# Sequential edits to a minibinder against a hemerythrin-like domain-containing protein

The target is a hemerythrin-like domain-containing protein from leotiomyceta.

Target sequence: MSTSNPTPEEPAKPVEEKTETVVEELPPLSDRDFKIYNRLAEKMDYFHDHFRRSWNLLWTACTTNKRPQGMSLKQFLLEGIQFADHLTAHHGIEETYVFPVLAKKMPEFRGGRAELLRQHKQIHAGLDVFAEYLRQCRAGEVDFEMDVLKEKMEGWGEVLWKHLDEEVKTLGAENMRRYWTKEEVMRLPM

Starting design, the first baseline: MEEEESEEEREFRRLFRILERFLREMLHEERYNGSGPSEEDLEFLLDQYDMFREAFMAFMRRR

Co-folded model of the target and the binder:
Amino acid sequence: MSTSNPTPEEPAKPVEEKTETVVEELPPLSDRDFKIYNRLAEKMDYFHDHFRRSWNLLWTACTTNKRPQGMSLKQFLLEGIQFADHLTAHHGIEETYVFPVLAKKMPEFRGGRAELLRQHKQIHAGLDVFAEYLRQCRAGEVDFEMDVLKEKMEGWGEVLWKHLDEEVKTLGAENMRRYWTKEEVMRLPM
Amino acid sequence: MEEEESEEEREFRRLFRILERFLREMLHEERYNGSGPSEEDLEFLLDQYDMFREAFMAFMRRR
């Protein structure tokens, strides 16, 4: 392919590497300023840790074919339904009230660059099927089977876990300081 | 004399119903099955309501 393979591609894209250099050239944030700029990331990570625990509870049951000790089937189904409802509400709040504000200054939330929104769509395509199955089981319309639950989680779990990490990074102090003042961050929804 | 509900107002109602259902189901489990919410679950639910409140209030200020 390459007639002159310089190989390392570095010479071919200096402009994009300059963006990275600009970030690296910013002075370190004080502890106080870091907390301010990291505010949204910390709040999101708090919610994300709860979602990780909910996922792990369900997934561990699927991989061991055993519900958590002391948890009835009814309680287990409710855990899954509540996880789905809570995640749906959380993403709905973000999409309706938070991300549109961020998009005013942050390209990561606009149009074809809105990877986090694409991930939301992928997650919810699987989450809705997962939740419907659990509700049918709770209603007695379908018999619960752990292998079926596992199948209903496999299609979106990887995207969920990637999303939980990437959103926090995108909202991290080093990225937020590029677009917002401290005063603006304190006024952001959340 | 209410005008038609905006898309944002419909979404507010939808999100509120989801969060309200979550709370009702937790309280029902406590009342009838003795398996109500832990302190952590209550704090998480309240923090989710707080996120919703802050986001909605910011939206209302911009109207």

Both the structures and the effects reported here are computed, not measured: each effect rests on how a structure prediction model rates the interface.

## Trial 1: M26T + Q48G

M26T + Q48G is expected to be a weaker binder than the baseline, which stays as it was. In the baseline, M26 on helix 1 makes only marginal contact with target Q82, while Q48 on helix 2 lies against target F47 and H90 and hydrogen-bonds to H90. The variant's modelled pose is too uncertain to read new contacts. Glycine has no side chain to replace those of Q48, which probably contributes, but the two edits are not separated.

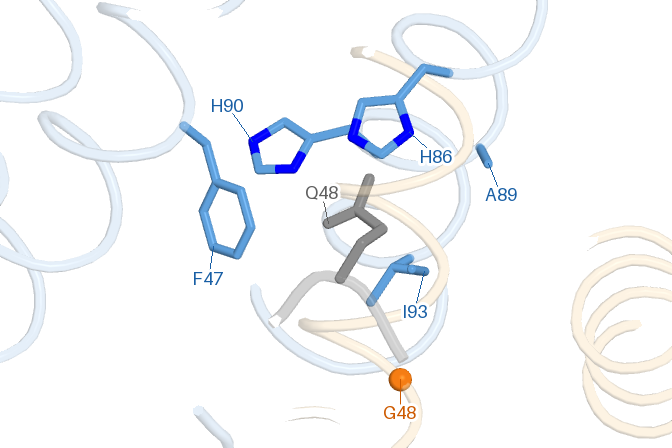
Q48G laid onto the baseline's pose, with the old side chain in gray, the new residue in orange and target residues F47, H86, A89, H90 and I93 in blue. Here and below, any dashes link polar atoms that lie close in one sampled model; the text counts only contacts that most of the models share.

## Trial 2: E11Y + D47N

E11Y + D47N is also predicted to impair binding, so neither edit is kept. E11, on helix 1, touches target T96. D47, on helix 2, hydrogen-bonds to target Y46 and packs against Y46 and F47. Both edits remove a negative charge, and asparagine keeps nearly the size of aspartate. The variant's contacts cannot be read with confidence, so they neither explain the result nor show which edit matters more.

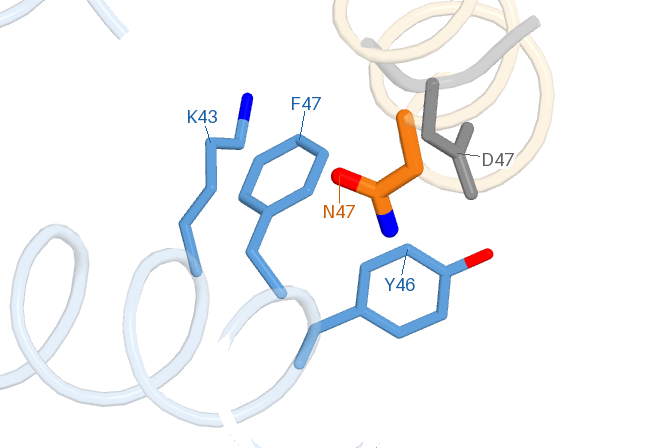
D47N beside target residues K43, Y46 and F47.

## Trial 3: A55F

A55F is predicted to impair binding, and alanine stays. A55 sits on helix 2, where its small side chain packs against target Y97. Phenylalanine offers far more hydrophobic surface but also needs far more room. No reliable placement emerges for it in the model, which is consistent with a space too tight for a large ring, though that remains an inference.

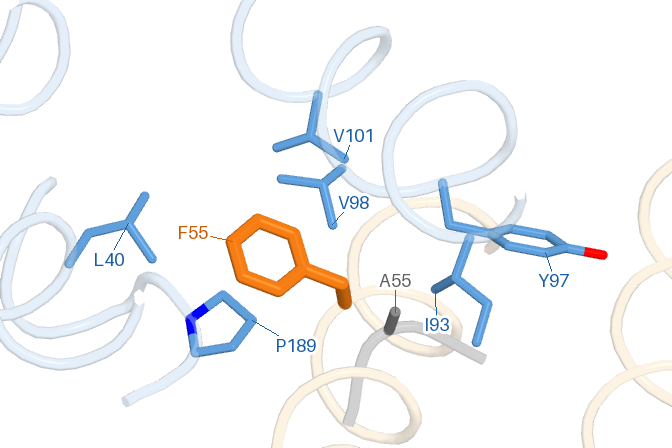
A55F beside target residues L40, I93, Y97, V98, V101 and P189.

## Trial 4: M51F

M51F is expected to be a much stronger binder, and F51 is carried forward in the new baseline. On helix 2, M51 packs against target F47, H90, I93 and M190. F51 keeps the first three, gives up M190, and adds K43, M44, E94 and V98. Nearby, binder Q48 now reaches target I93 and F52 reaches Y97, while A55 moves from Y97 to P189. An aromatic ring probably suits this largely hydrophobic patch because it covers more of it than methionine does.

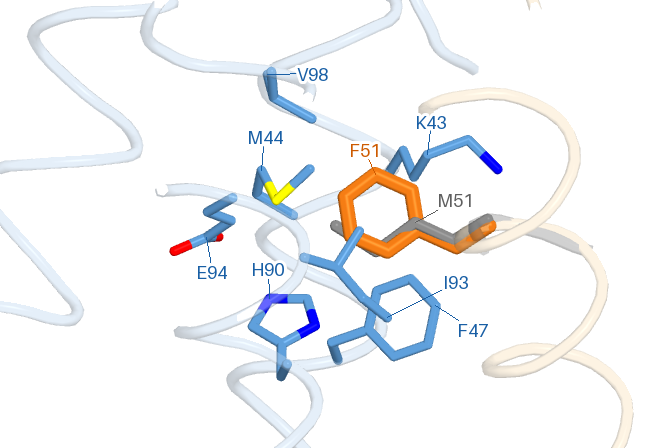
M51F beside target residues K43, M44, F47, H90, I93, E94 and V98.

## Trial 5: F44V + F52W

F44V + F52W is predicted to impair binding severely, and the baseline is unchanged. Both positions are on helix 2. F44 packs against target Y46, F47, H50, F51 and H86, and F52 against I93 and Y97. Valine is much smaller than phenylalanine and likely leaves part of that aromatic cluster uncovered; tryptophan is larger than the residue it replaces. The new pose is not clear enough to divide the loss between them.

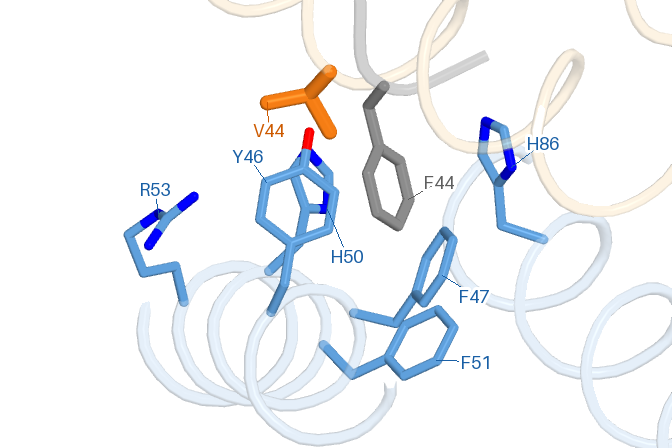
F44V laid onto the baseline's pose, beside target residues Y46, F47, H50, F51, R53 and H86.

## Trial 6: E11R

E11R, tried alone, is expected to be a much weaker binder, so E11 remains. The edit reverses the charge at this helix 1 position, yet R11 still packs against target T96, just as E11 does. The visible losses lie elsewhere: binder I18 no longer touches target D85, and Q48 no longer touches I93. These accompany the drop, but the contacts at position 11 itself do not explain it.

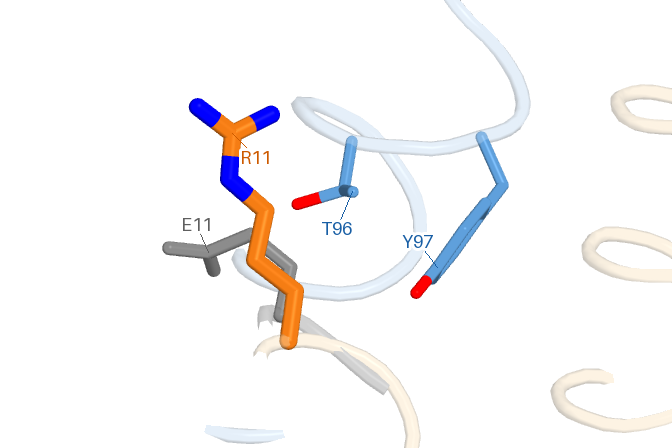
E11R beside target residues T96 and Y97.

## Trial 7: E29S

E29S is predicted to impair binding, and the baseline keeps its glutamate. Near the end of helix 1, E29 packs against target L78. S29 has no lasting contact with the target, and binder R62, far along the chain, loses its packing on target V101. Serine is probably too short to cover L78 as the longer glutamate does.

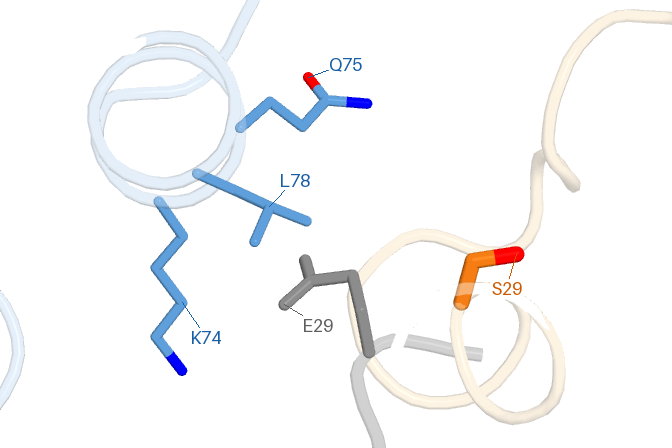
E29S beside target residues K74, Q75 and L78.

## Trial 8: F12W + A55T

F12W + A55T is expected to be a much weaker binder, and both original residues stay. F12, on helix 1, makes a hydrogen bond to target Y97 through its backbone; A55, on helix 2, packs against target P189. Both edits add bulk, which may be hard to accommodate. With the variant's interface poorly defined in the model, the trial cannot tell whether one edit or both cause the loss.

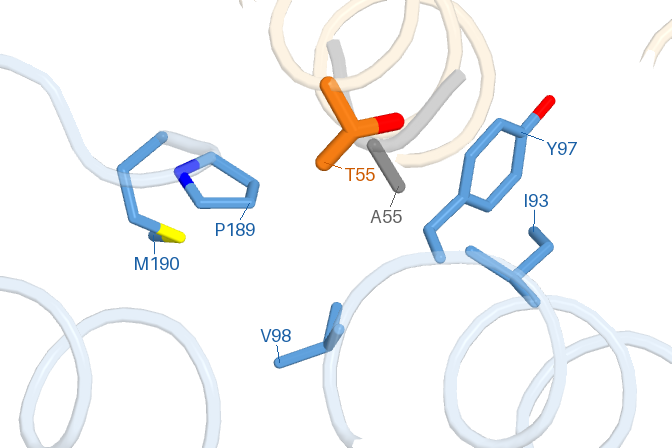
A55T beside target residues I93, Y97, V98, P189 and M190.

## Trial 9: I18N + E25D

I18N + E25D is predicted to impair binding, so neither is adopted. Both residues are on helix 1. I18 packs against target D85 and A89; E25 packs against L78 and forms a salt bridge with R138, despite lying near the like-charged D85. N18 and D25 each lose all steady contact with the target. Binder R31 gains L78, while F59 loses P100. Asparagine is more polar than isoleucine and aspartate is shorter than glutamate, so either change could plausibly contribute.

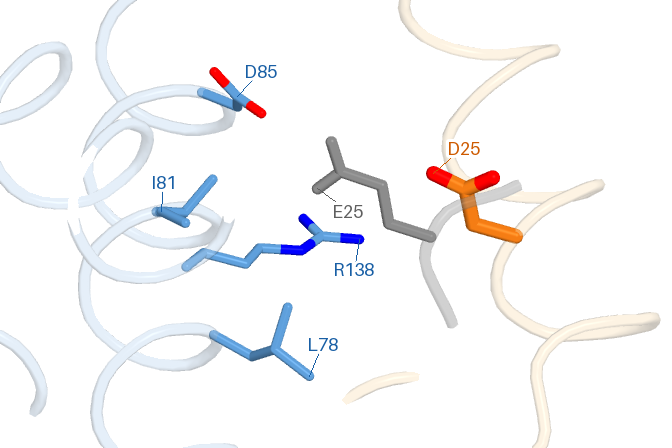
E25D beside target residues L78, I81, D85 and R138.

## Trial 10: F12L + D41R

F12L + D41R is expected to be a much weaker binder, and the baseline stands. F12 offers target Y97 a hydrogen bond from its backbone, while D41, at the start of helix 2, only grazes target H50. One edit shrinks an aromatic residue and the other reverses a charge. The model gives no dependable view of either new side chain, so the cause stays open.

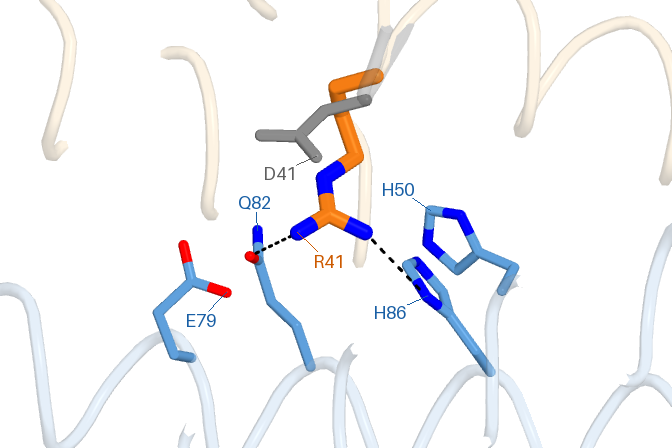
D41R beside target residues H50, E79, Q82 and H86.

## Trial 11: F12L

F12L, now without a partner, is again predicted to impair binding severely, which shows that this edit alone is costly. L12 keeps the backbone hydrogen bond to target Y97 and even packs against that residue. Elsewhere, binder I18 loses target A89, Q48 loses I93, and E54 loses a hydrogen bond to the backbone of M190. The local contacts therefore do not account for the need for phenylalanine.

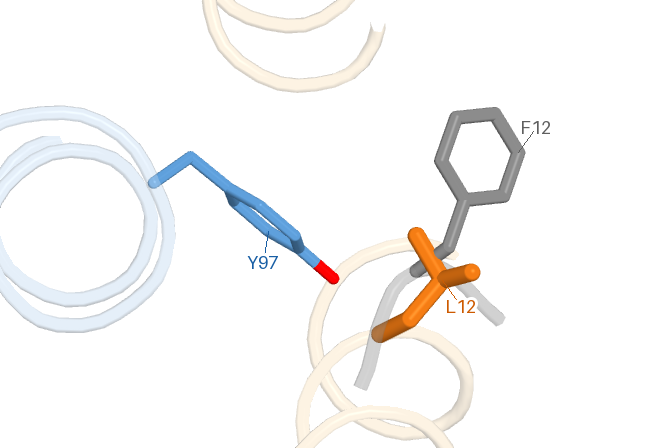
F12L beside target residue Y97.

## Trial 12: E40R + F59I

E40R + F59I is expected to be a much weaker binder, and neither edit is carried forward. On helix 2, E40 forms a salt bridge with target R53; R40 packs on R53 but brings a like charge close to it. F59 packs against target Y97, P100 and V101, whereas I59 keeps only Y97. Binder F44, Q48 and E54 also lose contacts with Y46, I93 and the backbone of M190. The smaller side chain at position 59 probably covers less of the target, but the edits' shares are unknown.

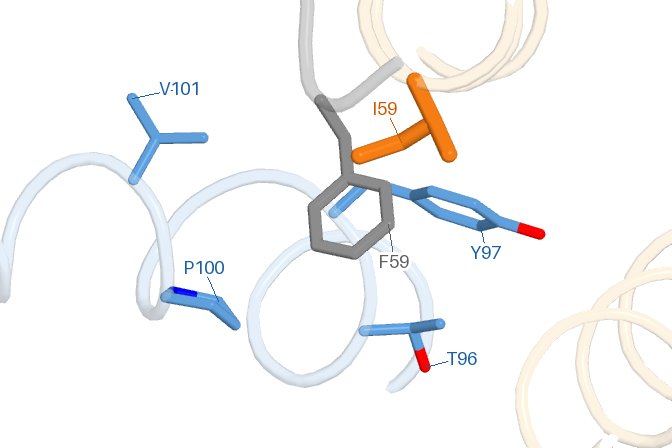
F59I beside target residues T96, Y97, P100 and V101.

## Trial 13: F22M + E40Y

F22M + E40Y is predicted to improve binding greatly, and both edits enter the new baseline. On helix 1, F22 packs against target Q82 and H86; M22 keeps both, adds D85, and makes a backbone hydrogen bond to Q82. On helix 2, E40's salt bridge with target R53 gives way to Y40, which packs against and hydrogen-bonds to both H50 and R53. Binder Q48 gains a hydrogen bond to H86, though I18 loses A89 and E54 loses the backbone of M190. Tyrosine's mix of aromatic surface and polarity may suit H50 and R53, but the gain belongs to the pair.

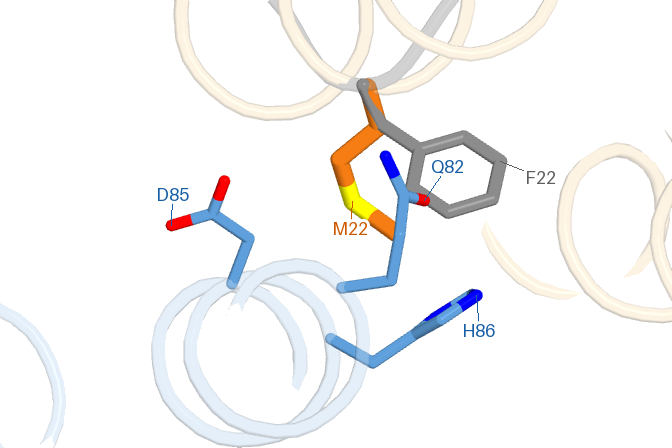
F22M beside target residues Q82, D85 and H86.

## Trial 14: M22L

M22L is expected to bind about as well as the baseline, which keeps M22. L22 still packs against target Q82, D85 and H86 but loses the backbone hydrogen bond to Q82. Binder I18 regains A89, while Q48 loses its packing on H90 and I93. Leucine and methionine are both hydrophobic and similar in size, which likely explains why the exchange matters so little.

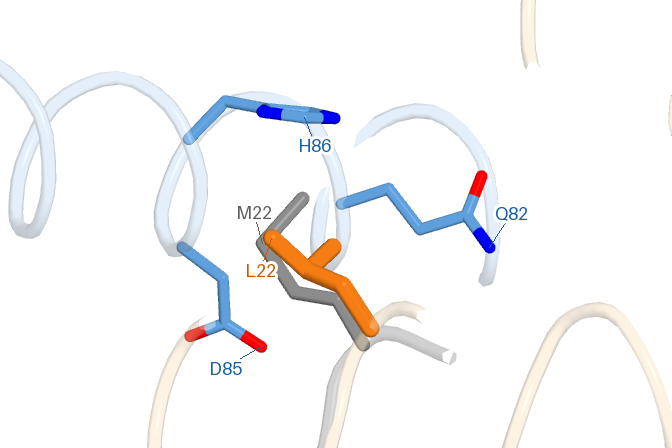
M22L beside target residues Q82, D85 and H86.

## Trial 15: A55L

A55L is predicted to impair binding severely, so alanine stays once more. A55 packs against target P189; L55 instead reaches Y97, V98 and M190. Yet binder F51 loses H90 and E94, and Q48 loses its hydrogen bond to the backbone of H86, while D41 gains one to H50. The larger side chain probably crowds its surroundings, so its own extra contacts do not pay for those lost nearby.

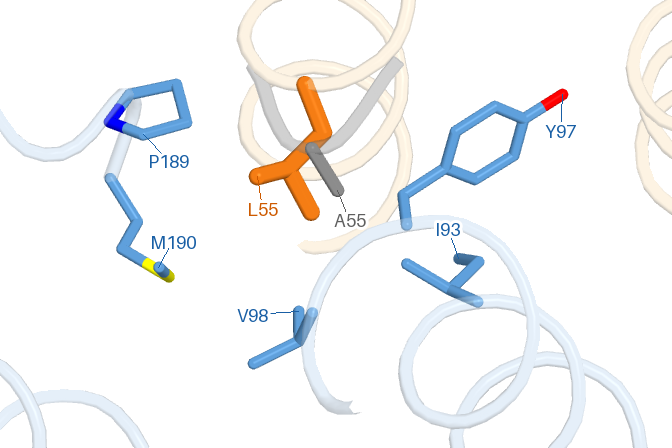
A55L beside target residues I93, Y97, V98, P189 and M190.

## Trial 16: N33E + Y40R

N33E + Y40R leaves predicted binding essentially unchanged, and the baseline is retained. N33, at the end of helix 1, has no steady target contact, whereas E33 hydrogen-bonds to target S72. R40 still packs on H50 but loses Y40's hydrogen bonds and sits near the like-charged R53. The new bond at position 33 may offset losses at position 40, though the pair cannot show this.

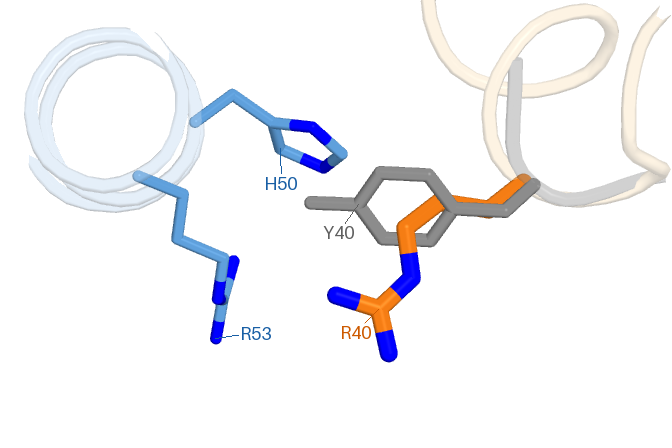
Y40R beside target residues H50 and R53.

## The final design

The best design is the baseline set in trial 13: the starting design with F22M, E40Y and M51F. It is expected to be a much stronger binder than the start.

Final design: MEEEESEEEREFRRLFRILERMLREMLHEERYNGSGPSEYDLEFLLDQYDFFREAFMAFMRRR

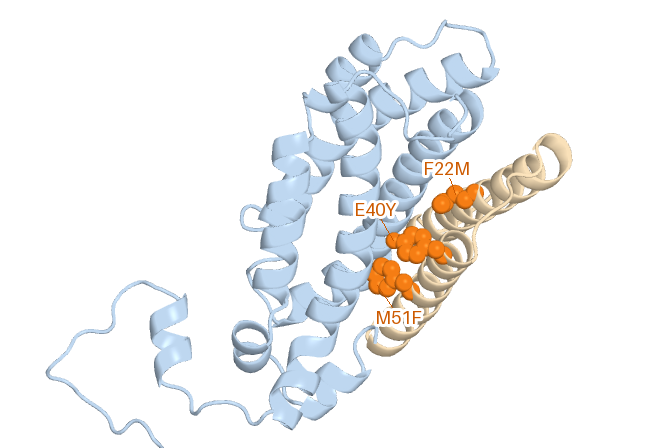
The whole final complex, with the target in pale blue, the binder in pale orange, and the side chains that differ from the start as orange spheres.

## What this target wants from a binder

The predictions favor a broad hydrophobic face on helix 2. Position 51 gives the clearest lesson: phenylalanine is strongly preferred to methionine against target F47, H90, I93 and V98. Phenylalanines at 44, 52 and 59 cover neighboring surface and are best kept, although their replacements were tested only in pairs. Position 55 wants to stay small: phenylalanine and leucine each weaken predicted binding alone, and threonine does so alongside F12W.

On helix 1, phenylalanine is favored at 12, for reasons the contacts do not reveal. Position 22 accepts methionine or leucine about equally; whether either beats phenylalanine by itself is untested. Glutamate is favored at 11 over arginine, and at 29 over serine, where length seems to matter. Keeping I18 and E25 is the cautious choice, since their edits were tested only together.

Facing target H50 and R53, tyrosine at 40 belongs to the best design, but its separate contribution is unproven, and arginine paired with N33E does about as well. Overall, the predictions advise against bulk at 55, charge reversal at 11, and trading the phenylalanine at 12 for leucine.